Interviewer: Which surface of the target does this antibody Fv cover?

Designer: It lies along an exposed strand and the neighbouring helix of a HicB-like antitoxin domain protein from the Terrabacteria group, where acidic residues border a hydrophobic patch. Every structure, gain, loss and tie here is a computational estimate, not a measurement.

Interviewer: The target sequence is: MRRFAVVLTPDLQDGGYVVTVPSLPGCVTEGDTVEEALANAKDAIALYLQYLNDKGEVPPLDPQSIVATVEVD

The starting Fv is: VH: QVQLVQSGAEVKKPGSSVKVSCRASGGTFGGKPVSWVRQAPGQGLEWMGGILLSLDSIHYAQKFQGRVTITADASTSTAYMELSSLRSEDTAVYYCARSDRNVVIIPGDWKAPFDYWGQGTLVTVSS VL: AIRMTQSPSSVSASVGDRVTITCRASQSIISFLAWYQQKPGKAPKLLIYSASRLASGVPSRFSGSGSGTDFTLTISSLQPEDFATYYCQQYVNYPFTFGPGTKVDIK

Predicted structure:
């Protein structure tokens, strides 16, 4: 079992959420609810891992991502 | 509610070209894939290709590579499919389809089912 | 290209019957499978996406299951408006491909 951090960002134009996966650059999906967005994220990650495998690339091992916020002026 | 309205039926001679339009109403256009699917009389469905304009990503089924051109114009919310060198076996109903849900993007690609369908455009190729 | 097959090719059924349609992919498509309903002279209509997720506005008598290569569409209690042709479609690899269809006719 492999774990991937996901970031859900409200889509202010179309509603629902856009999902990005920090450890998988360019992996994006969406959903109308948090539950749907997370379900779609599972499918997106599975597809991305297949894409890496087809290219002969090694996917990241449990990256243990940290999500933080920082202040800027 | 999103609706897709396609251009009207066409009768074409072999060797000519056809360009079918698909206008989306009631929605923002360029952030969702638009695909083209055809159905010959009495036959099943065949994906021809699709475009995700916001990523400049266009894919064609190999069978149509070199004969099909898919474009989109965000300012008019319209997608186009042009098929050249028409043959009698290209007689079919041509559908545009737009994805809305379960769109997955990976580098260079998108994967999505077809949430909304246009009404279809019959293209008849005959001498 | 990923070949999609469907079984049965046609079925005659009565209102109220449970109808099961199967779809098989020539290689794993994970859960990237959709089901469409098409009535004569009309565009297809999305029923199921991601193998098991019900599209908006689709009655709950429709359900989908499966993953990998084997998938099922079930209509739990057939209604008069359900007589149509049903197509499965993979959307994992280009070209996206459809099954040959299953016609559900009234008995």
């Amino acid at each position: 079992m492999r774990r991937f951090a996901v970031v859900l960002t409200p889509d202010l134009q179309d509603g629902g959420y856009v999902v990005t996966v920090p450890s998988l650059p360019g992996c994006v999906t969406e959903g109308d609810t948090v539950e749907e967005a997370l379900a779609n994220a599972k499918d997106a990650i599975a597809l991305y891992l297949q894409y890496l495998n087809d290219k002969g690339e090694v996917p990241p091992l449990d990256p243990q991502s940290i999500v933080a916020t920082v202040e800027v002026d | 509610q999103v609706q897709l309205v396609q251009s009207g039926a066409e009768v074409k001679k072999p060797g000519s070209s056809v360009k079918v339009s698909c206008r989306a109403s009631g929605g923002t256009f360029g952030g969702k894939p638009v695909s083209w699917v055809r159905q010959a009389p009495g036959q099943g469905l065949e994906w021809m290709g699709g475009i995700l304009l916001s990523l400049d990503s266009i894919h064609y089924a190999q069978k149509f590579q070199g004969r099909v051109t898919i474009t989109a114009d965000a300012s008019t919310s319209t997608a186009y499919m042009e098929l050249s060198s028409l043959r009698s076996e290209d007689t079919a109903v041509y559908y545009c389809a737009r994805s809305d849900r379960n769109v997955v993007i990976i580098p260079g690609d998108w994967k999505a089912p077809f949430d909304y369908w246009g009404q279809g455009t019959l293209v008849t190729v005959s001498s | 290209a990923i070949r999609m097959t469907q079984s049965p090719s046609s079925v005659s059924a009565s209102v109220g019957d449970r109808v099961t349609i199967t779809c098989r992919a020539s290689q794993s498509i994970i859960s990237f499978l959709a089901w469409y309903q098409q009535k004569p002279g009309k565009a297809p209509k999305l029923l199921i996406y991601s193998a098991s997720r019900l599209a908006s506005g689709v009655p709950s008598r429709f359900s989908g299951s499966g993953s990998g290569t084997d998938f099922t569409l079930t209509i739990s209690s057939l209604q008069p408006e359900d007589f149509a042709t049903y197509y499965c479609q993979q959307y994992v690899n280009y070209p996206f491909t459809f099954g040959p269809g299953t016609k559900v006719d009234i008995k």

H: and L: mark the heavy and light chains, numbered sequentially rather than by an antibody scheme, and target residues have no prefix. Each mutant is built on and compared with the incumbent, the best design so far. How does L:I30R + L:F32R fare?

Designer: It comes out far behind in the prediction. In CDR-L1, L:I30 rests against A46 and L47 of the helix, and L:F32 against D43 and L47. The mutant cannot be placed reliably, perhaps because two charged side chains suit this largely nonpolar spot poorly.

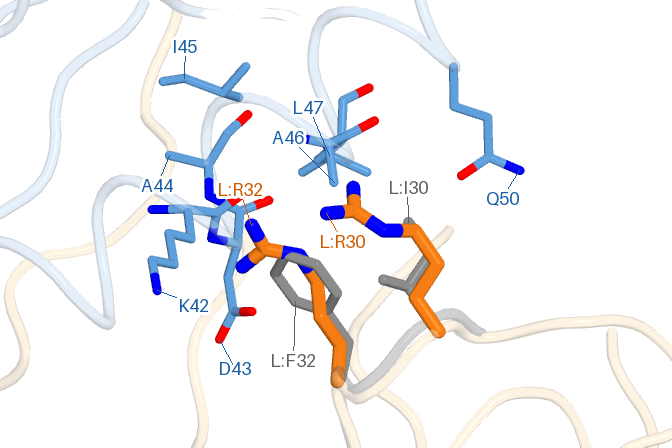
L:I30R + L:F32R overlaid on the incumbent's pose near D43, A46 and L47, with old side chains gray, new ones orange and target residues blue. Only one of the repeated predictions is pictured each time, with dashes for its possible hydrogen bonds; a bond that most other predictions lack is treated as absent in the text.

Interviewer: What about H:G30N?

Designer: Predicted binding is essentially unchanged, so the incumbent stays. Neither glycine nor asparagine at this CDR-H1 position keeps in contact with the target.

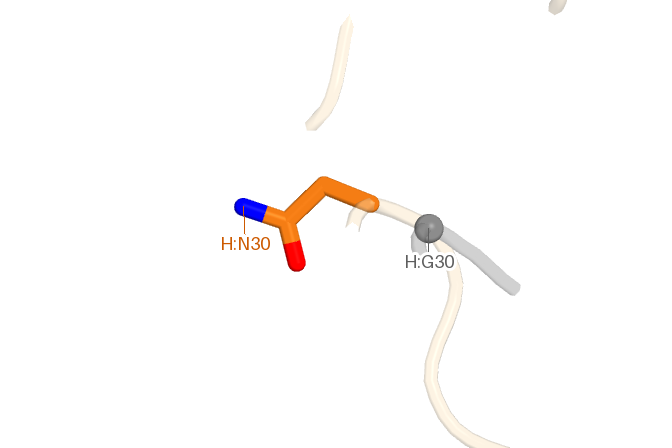
H:G30N, with no target residue near enough to draw.

Interviewer: And H:P107L?

Designer: It is a far better predicted binder and becomes the incumbent. The CDR-H3 proline lies against G26, Y48 and Y51. Leucine keeps the Y48 contact and forms a backbone-to-backbone hydrogen bond with G26, plausibly because it has the amide hydrogen that proline lacks. Nearby, the H:V103 backbone gains a bond to E30, H:V104 meets T29, and H:I106 meets C27.

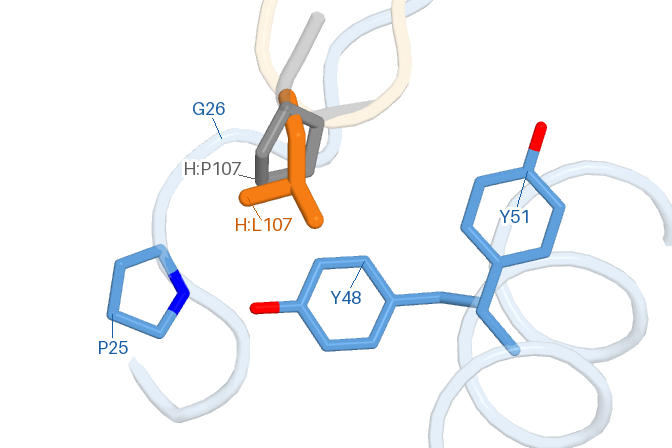
H:P107L beside G26, Y48 and Y51.

Interviewer: What happens with H:I106Q + L:F32W?

Designer: Predicted binding is greatly reduced. H:I106 sits among C27, A44, L47, Y48 and Y51, while L:F32 covers D43 and L47. No dependable pose emerges for the mutant. Glutamine may be too polar for that pocket, tryptophan too bulky for its site, or both.

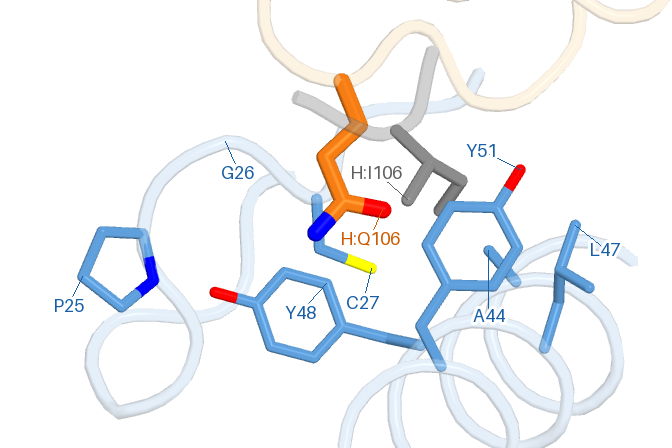
H:I106Q overlaid on the incumbent's pose among C27, A44, L47, Y48 and Y51.

Interviewer: How about H:L107G + L:F32S?

Designer: That mutant comes out behind in the prediction. Glycine keeps the G26 backbone bond but gives up Y48, and serine only grazes L47 where phenylalanine covers it and D43. The lost packing probably outweighs the new contacts, which include a hydrogen bond from L:S50 to D43.

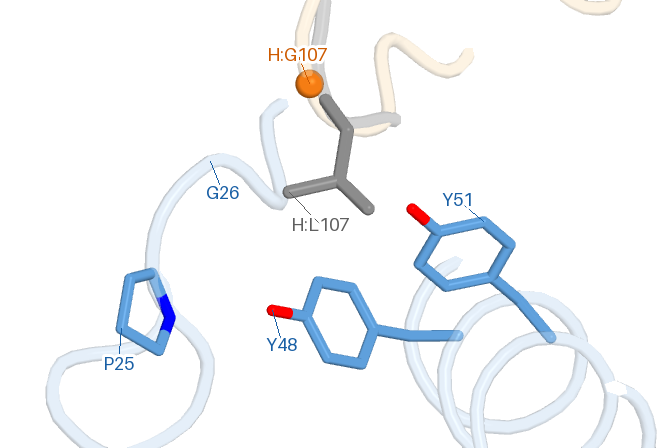
H:L107G near G26, Y48 and Y51.

Interviewer: What does H:I106W + L:S28R do?

Designer: It gives a much poorer predicted binder. In the incumbent, H:I106 fills its hydrophobic pocket and L:S28 just brushes Q50. Tryptophan could overcrowd the pocket, but the mutant's placement is uncertain and the arginine may contribute.

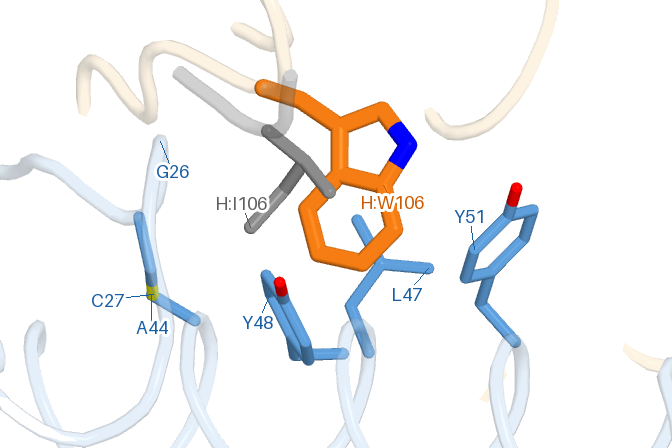
H:I106W with C27, A44, L47, Y48 and Y51.

Interviewer: And H:G31N + H:K111R?

Designer: Predicted binding is improved, and both substitutions carry forward. Where glycine makes no lasting contact, H:N31 hydrogen-bonds to D14 in a target loop. D14 also gains a hydrogen bond from H:T28 and a salt bridge from H:K32. H:R111 stays against L47 but loses the lysine's hydrogen bond to Y51. The polar network around D14 is a plausible explanation, though neither substitution is tested alone.

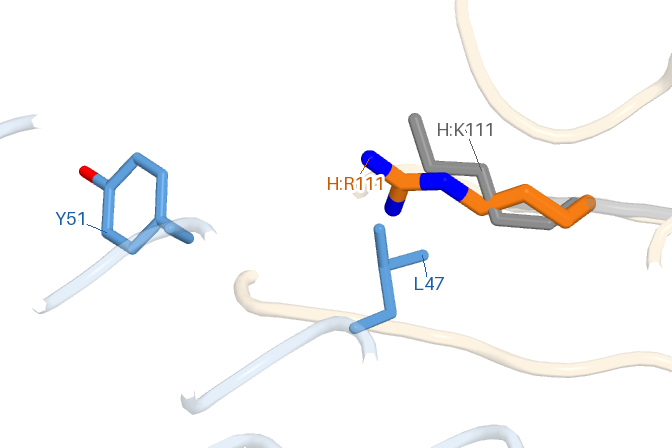
H:K111R beside L47 and Y51.

Interviewer: Where does H:G30N + H:V103K land?

Designer: Ahead in the prediction, making it the new incumbent. H:K103 retains valine's backbone bonds to T29 and E30 and its packing against E30, and adds a salt bridge to that glutamate. Meanwhile H:K32 loses its own bridge to E30, the H:N102 backbone gains a bond there, and L:R53 lets go of N40 and D43. H:N30 still has no stable contact and is neutral alone in the starting design, so I infer that the lysine matters more.

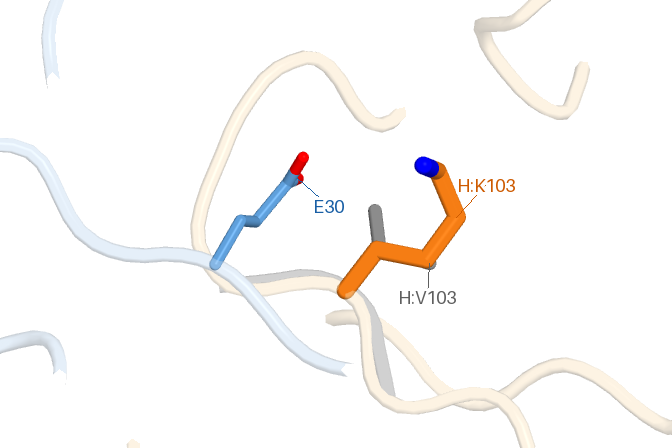
H:V103K next to E30.

Interviewer: What comes of H:T28A + H:K32Y?

Designer: Predicted binding is sharply reduced. Threonine lies against Q13 and D14 and hydrogen-bonds to D14, whereas alanine hardly reaches either. Tyrosine replaces the lysine's salt bridge to D14 with a hydrogen bond. Backbone bonds to E30 also disappear. H:R101 gains contacts, but apparently too little to offset the looser hold on these acidic residues.

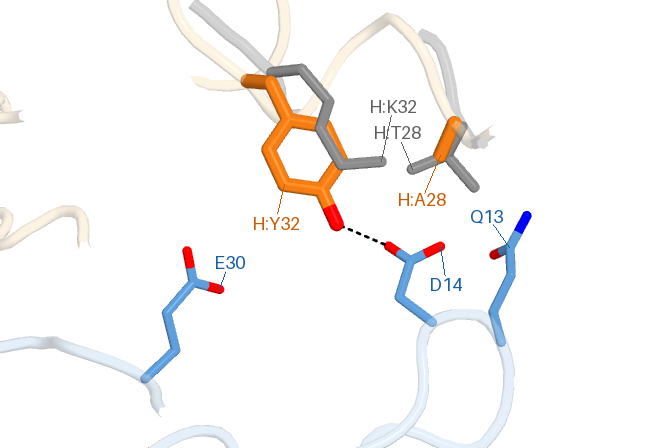
H:T28A + H:K32Y near Q13, D14 and E30.

Interviewer: How does H:D100L compare?

Designer: It is a poorer predicted binder. Aspartate and leucine both merely skim E30, and farther along the loop H:I106 loses C27. The direct contacts don't explain this result.

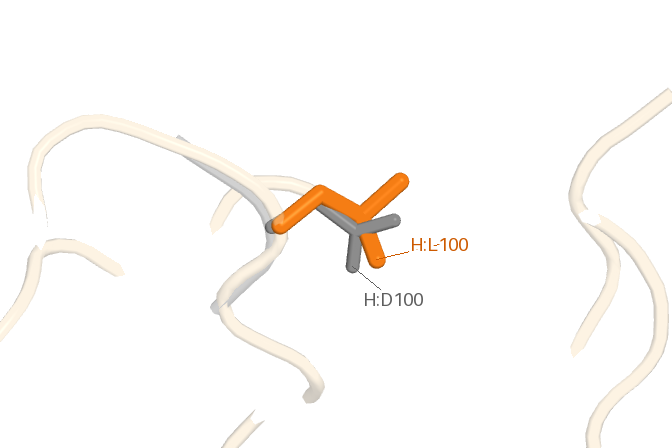
H:D100L, with no target residue within drawing range.

Interviewer: And H:V104I + H:I105N?

Designer: The prediction puts it far behind. H:I104 meets A44 as valine does, and H:N105 preserves isoleucine's backbone pairing with V28, so the contacts offer no clear cause. Isoleucine generally favors an extended strand more than asparagine does, which might matter here.

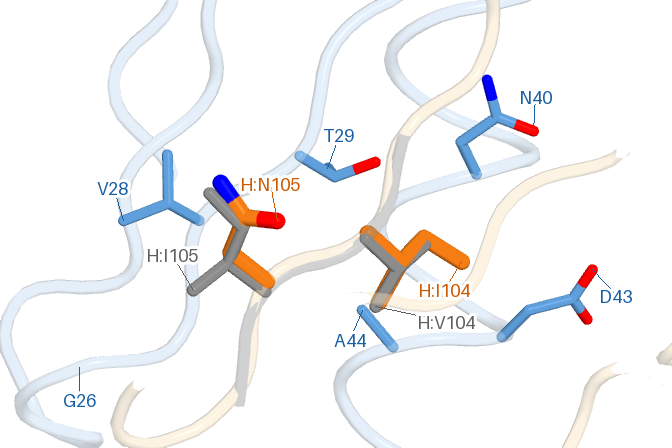
H:V104I + H:I105N beside V28, T29 and A44.

Interviewer: What is the result for H:L107F + L:S31L?

Designer: Predicted binding is reduced. Phenylalanine keeps the G26 bond and the Y48 and Y51 contacts that leucine now makes. L:L31 presses against D43, which serine scarcely reaches, and L:R53 regains N40 and D43, but H:I106 loses A44. The ring may disturb its neighbour's fit, or leucine may be a poor partner for the charged D43.

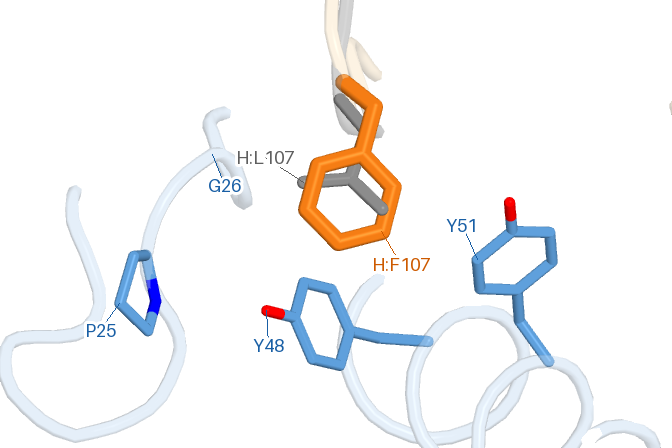
H:L107F with P25, G26, Y48 and Y51.

Interviewer: What about H:I106N + L:I30R?

Designer: It is a far poorer predicted binder. H:I106 normally nestles against C27, A44, L47 and Y48, and L:I30 against A46 and L47. The mutant has no trustworthy pose, but putting polar groups in place of both isoleucines probably undermines the hydrophobic interface.

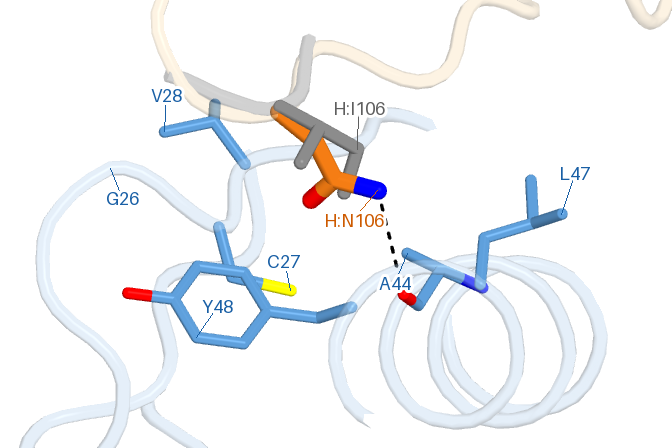
H:I106N among C27, A44, L47 and Y48.

Interviewer: How does L:F32V do by itself?

Designer: It comes out far behind in the prediction. Valine still reaches L47 but not D43. CDR-H3 gains some packing, yet loses backbone bonds to E30 and the H:I106 contact with C27. This single substitution suggests that the phenyl ring both covers the helix and helps seat the heavy-chain loop.

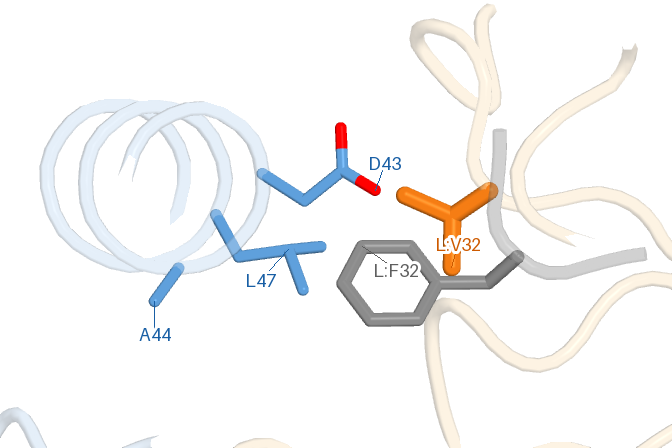
L:F32V near D43, A44 and L47.

Interviewer: And H:K103Q + L:V92S?

Designer: That pair makes a poorer predicted binder. Glutamine keeps the backbone bonds to T29 and E30 but, being neutral, loses the E30 salt bridge, which H:K32 takes back. In CDR-L3, serine only grazes L47 where valine rests against it. Either loss could be responsible.

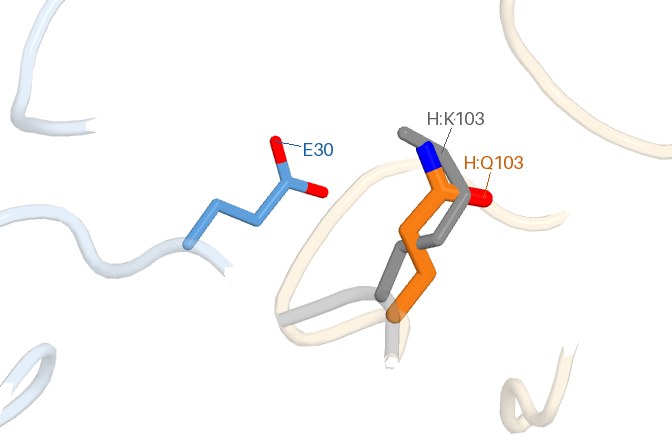
H:K103Q beside E30.

Interviewer: What happens with L:F32D + L:Y49F?

Designer: Predicted binding is greatly reduced. L:F32 covers D43 and L47, and the framework residue L:Y49 hydrogen-bonds to E36. The mutant cannot be positioned with confidence, but aspartate would be expected to repel D43, and phenylalanine lacks the hydroxyl for the E36 bond.

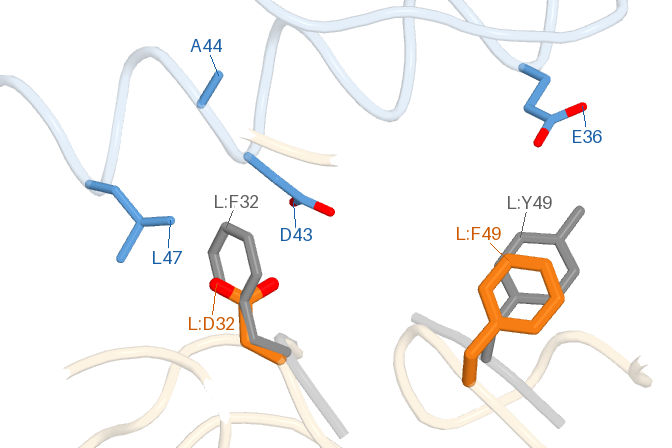
L:F32D + L:Y49F with E36, D43 and L47.

Interviewer: How does H:L107F + L:R53Y fare?

Designer: It falls far behind in the prediction. Phenylalanine again preserves leucine's contacts, and tyrosine in CDR-L2 settles against E36 and A39, which arginine only brushes. However, H:N102 and H:K103 lose their backbone bonds to the target strand. Extra helix packing may come at the expense of those bonds, and removing a positive charge near E35 and E36 may also cost something.

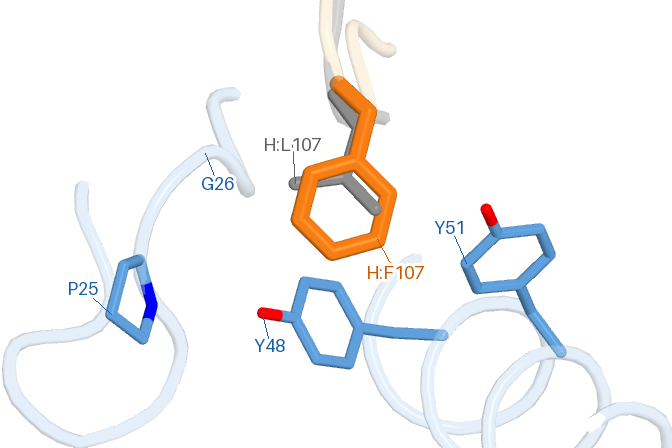
H:L107F near G26, Y48 and Y51.

Interviewer: Which design is best overall?

Designer: The one carrying H:G30N + H:G31N + H:V103K + H:P107L + H:K111R, with the light chain unchanged. It is a far better predicted binder than the start, and its interface is modelled with confidence.

Its sequence is: VH: QVQLVQSGAEVKKPGSSVKVSCRASGGTFNNKPVSWVRQAPGQGLEWMGGILLSLDSIHYAQKFQGRVTITADASTSTAYMELSSLRSEDTAVYYCARSDRNKVIILGDWRAPFDYWGQGTLVTVSS VL: AIRMTQSPSSVSASVGDRVTITCRASQSIISFLAWYQQKPGKAPKLLIYSASRLASGVPSRFSGSGSGTDFTLTISSLQPEDFATYYCQQYVNYPFTFGPGTKVDIK

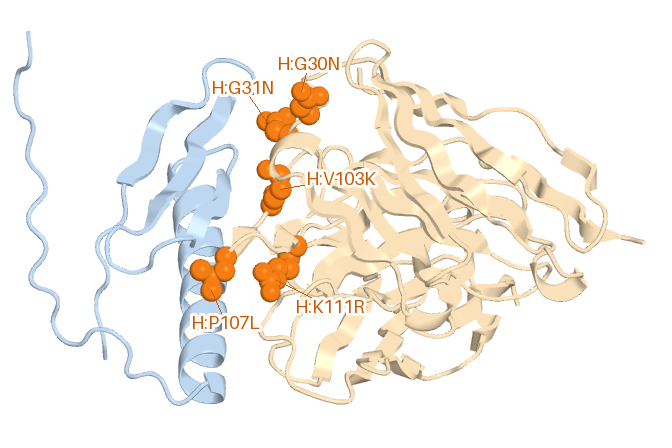
The whole final complex, with the target pale blue, the binder pale orange and side chains that differ from the start as orange spheres.

Interviewer: So what does this target want from a binder?

Designer: The predictions favor a CDR-H3 whose backbone bonds to G26, V28, T29 and E30. H:L107 supplies both a backbone amide and a nonpolar side chain for Y48 and Y51. Around A44 and L47, they favor closely fitting hydrophobic residues, especially H:I106 and L:F32, supported by H:V104, L:I30 and L:V92. The acidic rim suits positive charges and hydrogen-bond donors: H:K103 for E30, H:R101 for D32, L:Y49 for E36, and H:T28, H:N31 and H:K32 for D14.

The single substitutions argue against proline in place of H:L107, valine in place of L:F32 and leucine in place of H:D100. With less certainty, the paired ones argue against polar or oversized replacements for H:I106, charges in place of L:I30 or L:F32, weakening the D14 network, and adding side-chain packing at the cost of backbone bonds to the strand.